# Fitting a minibinder to ribosomal protein bL9

An exposed protein surface asks a binder to do two kinds of chemistry at once: shelter greasy groups from water, and find partners for any polar groups covered in the process. The site on large ribosomal subunit protein bL9 from Bacillota posed this problem, with helical tyrosines lying near a lysine- and glycine-bearing loop.

No affinities were measured here; all structures and outcomes were computed.

The target sequence: MKVVLLQDVKGLGKKDSVVEVNDGYARNYLIPRKLAVPATEGLEKHLKEKKEAEQKKKEKELEAAKDLASKLEKSQIIIKAKAGENGKLFGSITNKEIAEEIKKQLGFDINKKKIELDDPIKLIGSYDVVIRLYQGVVAKLKVHVTAS

The 65-residue starting binder: SILDRLEALPVDDQIAFLTRFMAKYGGPEVDRITDAHARAIDNDDPDGLKEVLRLAVDWYQRNYQ

This is the structural model for those sequences.
């Protein structure tokens, strides 16, 4: 008897999987306990369509992230900051300021938490700032910090 | 013995073995083992689970050895 699992069952399968089981086990244990339902052609088709839709969504998100990464790597931002005569900034530049300047100068909305900056920038200079846009998708943005 | 080895496994692995057994095999004796498994789970009865393991191994050895 084919059944669709309503939750993970160790030894049998994961939630939403179709498994073939002994009829007695299905009728006397799985179905009464709401661990499974009988698999129908319509239910199997619905689950397949749901999985395909989720996969297409992930593929679209991945492609959008790759496109954004390519655009970021071809771009640069310039941040003007107050500095002393030794090139040391009076303050520092954090992920927040970088995200704000990406939006202002390039028009991209980037979550500051996706910007990998180990330490705030405290010196005038040029930096490659790493941005993690999606799993497996990383961009390096050129950030130039200059005296204002 | 096979039973000794199964009882040495973590409880989750013992339950996984019983799940595979009950899903694969049928007949009046296996249905009774499935009912005993259900009662052991419902009553949170570890001694009952050990008895279900013993019944499953005994049935398997009588039918497939």
């Amino acid at each position: 008897m084919k059944v669709v699992l309503l939750q993970d069952v160790k030894g049998l399968g994961k939630k939403d999987s179709v498994v073939e089981v002994n009829d007695g086990y299905a009728r006397n244990y799985l179905i009464p306990r709401k661990l499974a339902v009988p698999a129908t052609e319509g239910l199997e088709k619905h689950l397949k369509e749901k999985k395909e839709a989720e996969q297409k969504k992930k593929e679209k998100e991945l492609e959008a992230a790759k496109d954004l990464a390519s655009k970021l790597e071809k771009s640069q931002i310039i941040i003007k900051a107050k500095a002393g005569e030794n090139g040391k900034l009076f303050g520092s530049i954090t992920n927040k300021e970088i995200a704000e300047e990406i939006k202002k100068q390039l028009g991209f909305d980037i979550n500051k938490k996706k910007i990998e900056l180990d330490d705030p920038i405290k010196l005038i200079g040029s930096y490659d700032v790493v941005i993690r846009l999606y799993q497996g998708v990383v961009a390096k943005l050129k950030v130039h910090v200059t005296a204002s | 013995s096979i039973l000794d080895r199964l009882e040495a496994l973590p409880v989750d692995d013992q339950i996984a073995f019983l799940t595979r057994f009950m899903a694969k095999y049928g007949g009046p004796e296996v249905d009774r083992i499935t009912d005993a498994h259900a009662r052991a789970i419902d009553n949170d009865d570890p001694d009952g689970l050990k008895e279900v393991l013993r019944l499953a191994v005994d049935w398997y050895q009588r039918n497939y050895q």

The binder's second helix ran past the target's Lys10–Gly11 loop toward its Val21, Asn22 and Tyr25, while the third helix met the target's Tyr25, Tyr29 and Arg33. Each trial made one or two replacements in the incumbent, the best design up to that point.

## The second helix and its neighbors

When T19Y was introduced into the starting design, predicted binding declined sharply. The binder's Thr19 had grazed the target's Val9-to-Leu12 loop and Tyr25, but with tyrosine there the complex had no reliable arrangement. The ring was probably too large for the space.

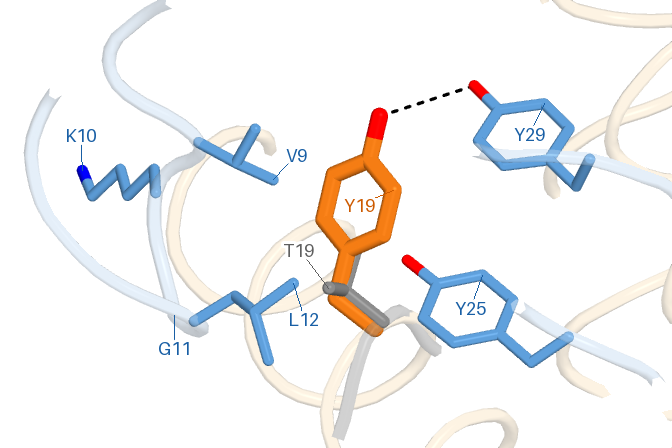
T19Y beside target Val9 to Leu12, Tyr25 and Tyr29, with the old side chain gray, the new one orange and the target's residues blue. In every panel, a dashed line is a polar contact in that particular model; a bond that most other predictions lack is treated as absent in the text.

One would expect the next variant, M22I, to bind far more weakly than the incumbent. The binder's Met22 had rested against the target's Tyr25, and isoleucine left the docking uncertain. Both are hydrophobic, but a side chain branched near the backbone may not follow a ring as flexible methionine can.

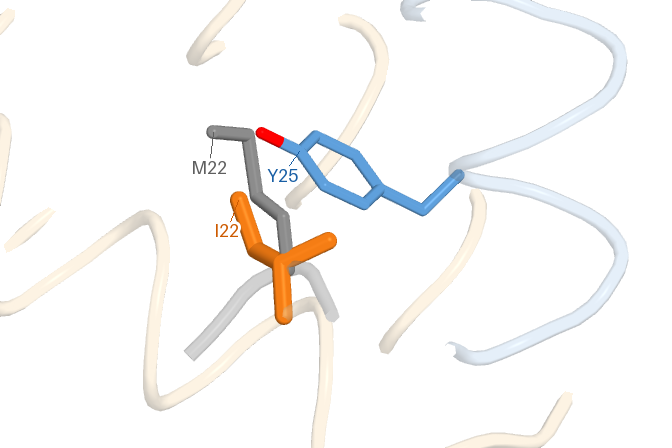
M22I beside target Tyr25.

Our model estimated that R20D greatly diminished binding. The binder's Arg20 had lain over the target's Gly11, and no dependable complex emerged with aspartate. A short acid would cover less of the loop and might repel its backbone oxygens.

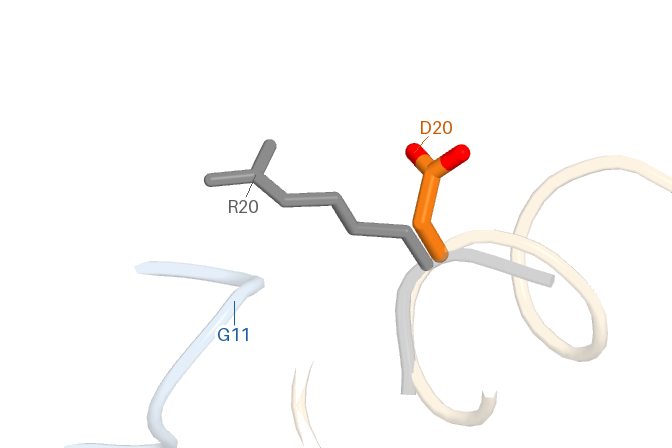
R20D beside target Gly11.

Predicted binding after M22Q was, tentatively, much reduced. Glutamine has roughly methionine's reach, yet the binder no longer settled into a definite position. The target's Tyr25 seemed to need a nonpolar partner here as well as a suitable shape.

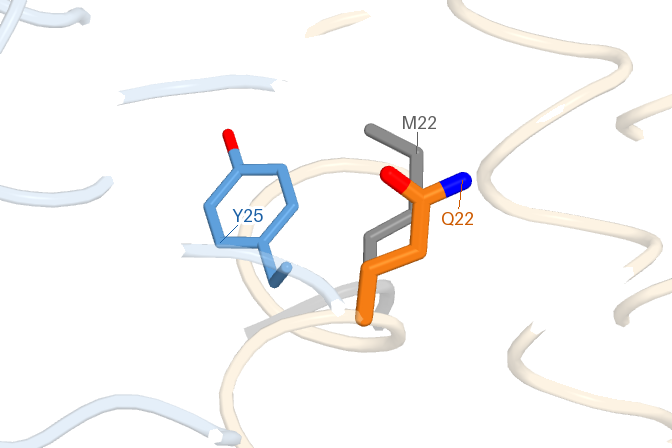
M22Q beside target Tyr25.

After A23P and I41L together, the binder was predicted to hold on far more loosely, with no trustworthy placement. Its Ala23 had nestled against the target's Val21 and Tyr25 and made a backbone-to-backbone hydrogen bond with Asn22, whereas its Ile41, on the third helix, only brushed target Tyr29. Proline can distort a helix, making it the likelier culprit, though neither replacement was tested alone.

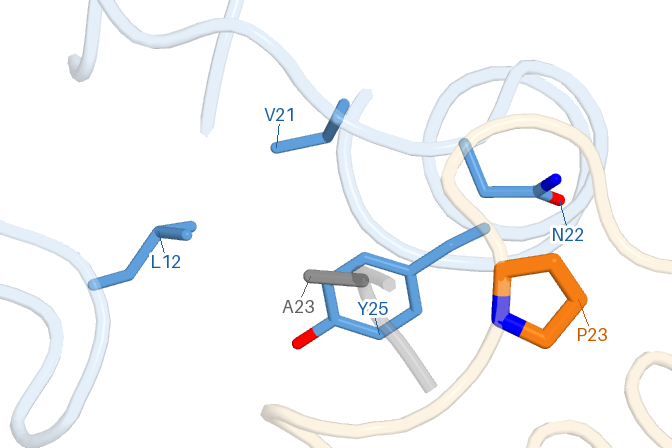
A23P, laid onto the earlier design's pose, with target Leu12, Val21, Asn22 and Tyr25.

When A16D and Y25I entered the incumbent, modelled binding fell steeply and the docking became unreliable. The binder's Ala16 had touched target Lys10, and its own Tyr25, in a loop, had skimmed target Asn22. Adding a charge or removing that ring could each have been responsible.

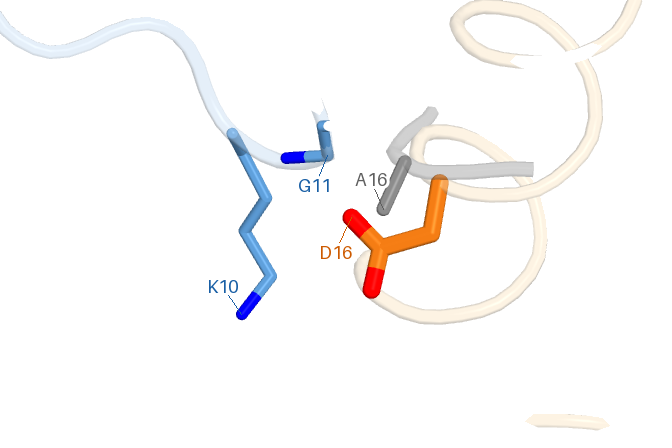
A16D beside target Lys10 and Gly11.

One would expect the variant carrying M22F and V30A to bind much more weakly too. It had no convincing bound structure. Phenylalanine may have been too rigid to take over methionine's contact with target Tyr25. The binder's Val30 had no steady target contact, but shrinking it could have loosened the fold.

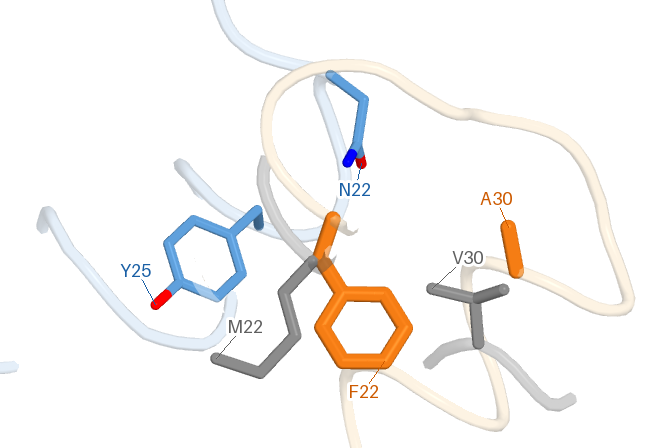
M22F and V30A with target Asn22 and Tyr25.

Our model estimated that R20H combined with M22Q cut binding severely. The old contacts with target Gly11 and Tyr25 gave way to an ill-defined complex. M22Q had done as much alone, so this said little about histidine.

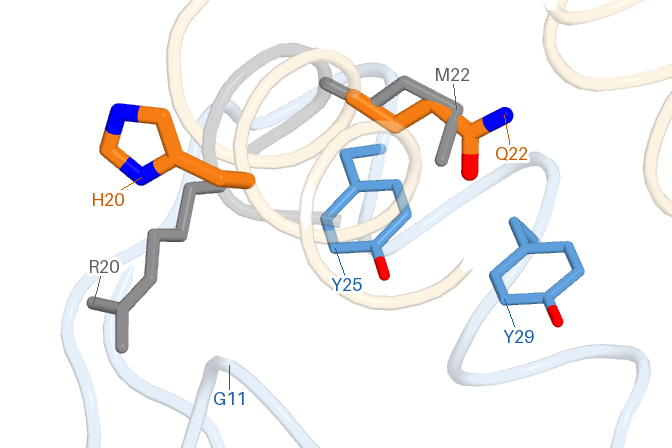
R20H and M22Q with target Gly11, Tyr25 and Tyr29.

## The third helix and the adjoining turn

Computed binding after A23E and H37F was, tentatively, far lower. The binder's Ala23 had sat against target Val21 and Tyr25, and its His37 against target Tyr29, but the variant could not be placed with confidence. Glutamate would bring bulk and charge to a close approach, although this pair alone could not assign blame.

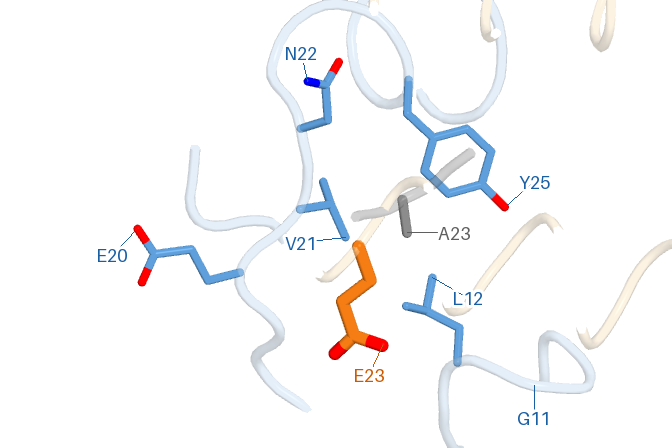
A23E among target Gly11, Leu12, Glu20, Val21, Asn22 and Tyr25.

After H37F alone, the binder was predicted to hold the target more tightly, and this variant became the incumbent. Phenylalanine leaned on target Tyr29 as histidine had, presumably offering a greasier face that was easier to take out of water. The result also implicated A23E in the preceding loss.

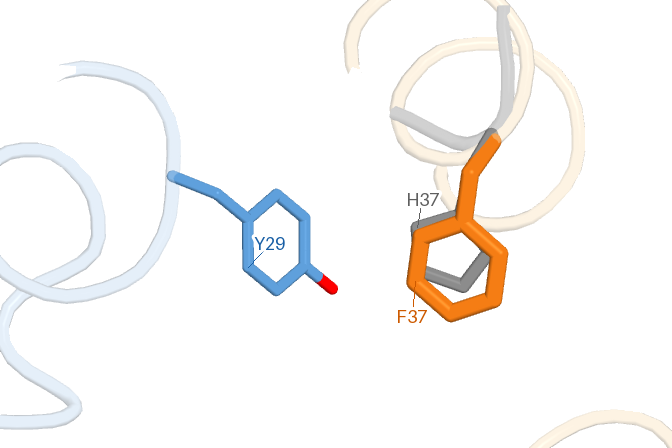
H37F beside target Tyr29.

When G26D and D31E were added to this Phe37 incumbent, predicted binding dropped sharply. In the binder's loop, Asp26 pressed on target Asn22, which glycine had only grazed, and the binder's Tyr25 gained a backbone hydrogen bond to the same residue. Glu31 kept aspartate's faint contact with target Asn28 but lost the one with Gly24. These contacts did not explain so large a loss; the turn may have needed glycine's backbone freedom.

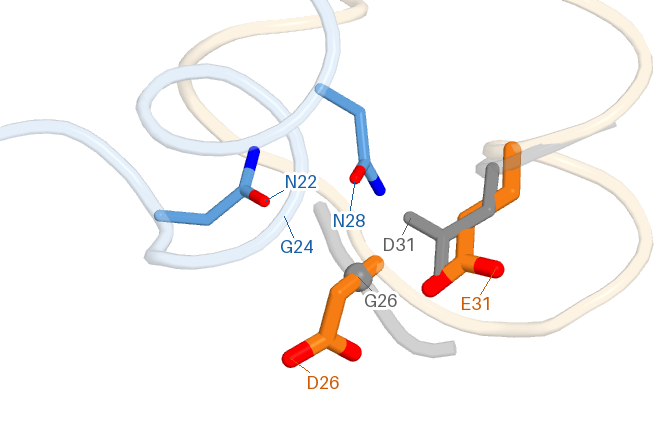
G26D and D31E with target Asn22, Gly24 and Asn28.

## Along the Lys10 loop and across to the tyrosines

One would expect A16D, now on its own, to bind more weakly than the incumbent. The binder's Asp16 kept alanine's contact with target Lys10 and added a hydrogen bond to the Gly11 backbone, but formed no salt bridge. The new bond may not have repaid the cost of stripping water from a carboxylate.

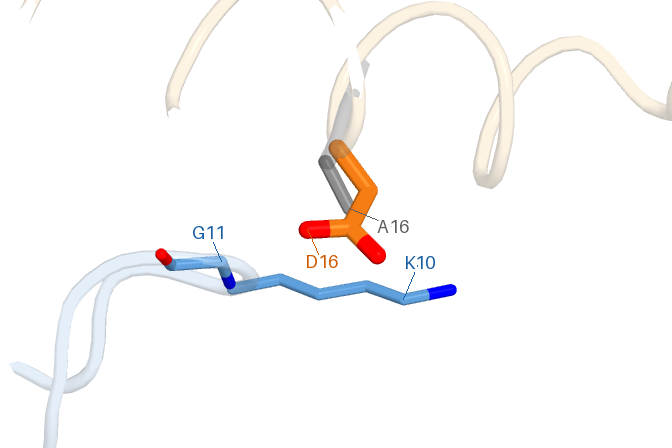
A16D with target Lys10 and Gly11.

Our model estimated that D12F with F37Y diminished binding. The binder's Phe12 hardly reached target Lys10, which aspartate had lain against, and the neighboring Asp13 lost its salt bridge to that lysine. The binder's Tyr37 still met target Tyr29. Either the loosened lysine contact or the added hydroxyl could have been the cost.

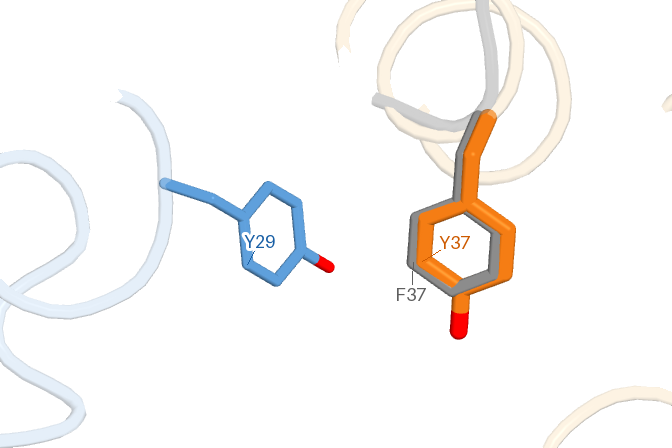
F37Y beside target Tyr29.

Predicted binding after R20K was, tentatively, unchanged, and the incumbent kept its arginine. Lysine covered target Gly11 in the same way. Set beside the aspartate result, this suggested that length, positive charge or both mattered more than arginine's particular tip.

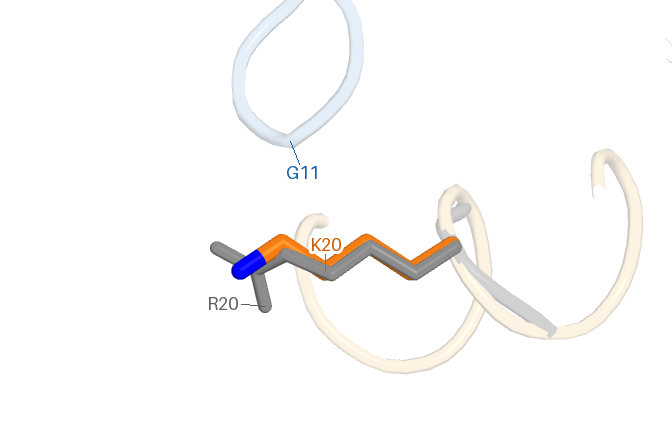
R20K beside target Gly11.

After T19N and T34I, the binder was expected to grip more tightly, and both replacements joined Phe37 in the new incumbent. The binder's Thr19 had by now been resting on target Gly11; Asn19 instead hydrogen-bonded to the target's Lys10 backbone and to its Tyr25, while also lying against that ring. Binder position 34 shifted from target Tyr29 to Tyr25 on becoming isoleucine.

A compact amide linking loop and helix, with extra hydrocarbon beside the tyrosine, plausibly explained the gain, though the credit could not be divided. The salt bridge from binder Asp13 to target Lys10 disappeared here too, so it was apparently dispensable.

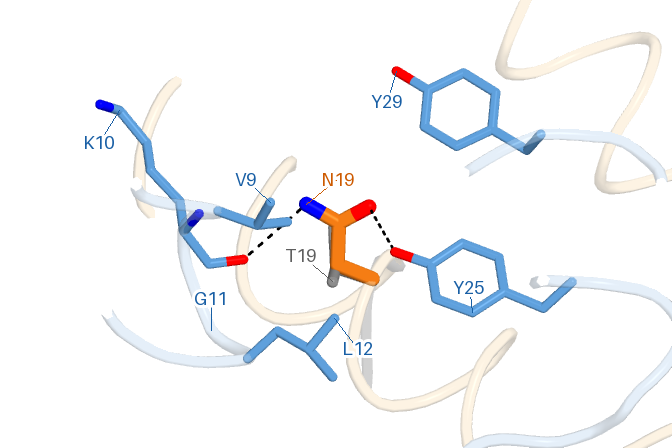
T19N with target Val9 to Leu12, Tyr25 and Tyr29.

When D12E and D31E were introduced into that incumbent, modelled binding held about steady, and neither was kept. The binder's Glu12 made less contact with target Lys10 than aspartate had. Its Glu31 only skimmed target Gly24 and Asn28, giving up a hydrogen bond that Asp31 now made to Asn28. These contacts seemed to matter little, and the tolerance of glutamate cast suspicion on G26D in the earlier pairing.

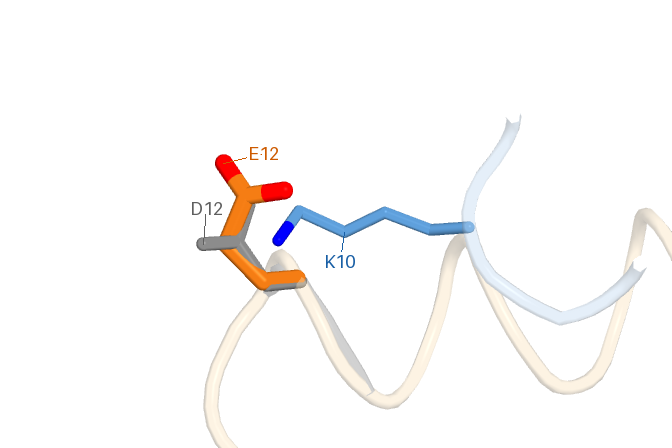
D12E beside target Lys10.

One would expect the A23W variant to bind far more weakly than the incumbent. The binder's Trp23 kept alanine's contacts with target Val21 and Tyr25, reached Leu12 and hydrogen-bonded to the Glu20 backbone, but the backbone bond to Asn22 was gone. The large ring probably prevented the main chains from approaching as before.

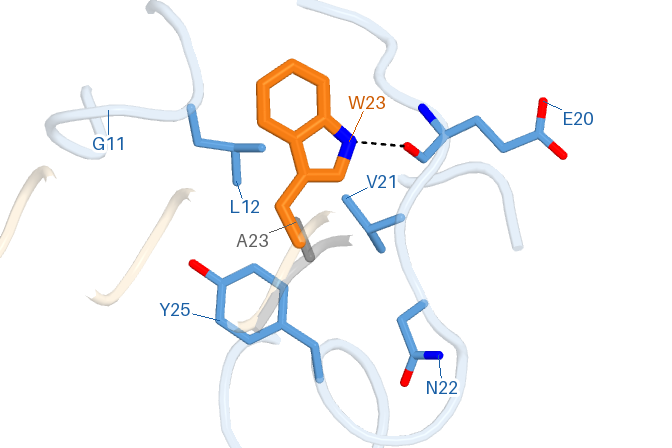
A23W among target Gly11, Leu12, Glu20, Val21, Asn22 and Tyr25.

## What this surface asks of a binder

The best design carried T19N, T34I and H37F. It had a confidently modelled interface and was predicted to bind far better than the starting design.

Its sequence: SILDRLEALPVDDQIAFLNRFMAKYGGPEVDRIIDAFARAIDNDDPDGLKEVLRLAVDWYQRNYQ

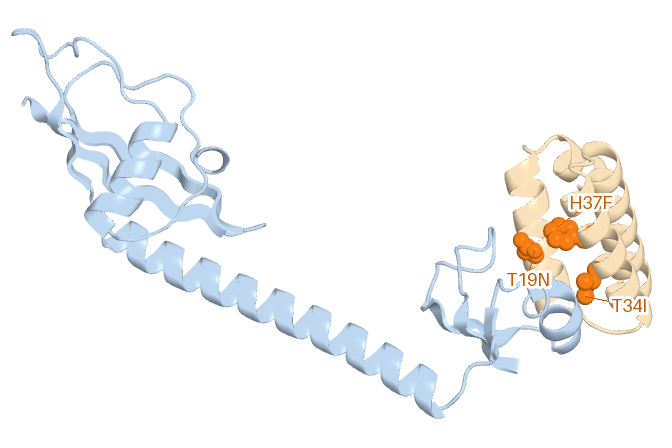
The final complex, with the target pale blue, the binder pale orange and the side chains that differ from the start as orange spheres.

The predictions favored a binder built around the target's two tyrosines. Target Tyr25 was best served by flexible, nonpolar Met22 and small Ala23, along with the pairing of hydrogen-bonding Asn19 and hydrophobic Ile34. Target Tyr29 preferred phenylalanine to histidine at binder position 37, with Ala38 alongside.

At the target's loop, the predictions favored a long, basic side chain at binder position 20 over Gly11 and alanine at 16 against Lys10, which the binder's Asp12 and Ile15 also touched. Binder Asp31 hydrogen-bonded to target Asn28 but appeared replaceable, while the salt bridge from binder Asp42 to target Arg33 went untested.

The changes to avoid, by these predictions, were large rings at binder positions 19 and 23, acids at 16, 20 and 23, and branched or polar substitutes for Met22. Glycine at 26 was probably worth keeping. Extra contacts alone were a poor guide, especially when they came at the expense of the backbone hydrogen bond to target Asn22.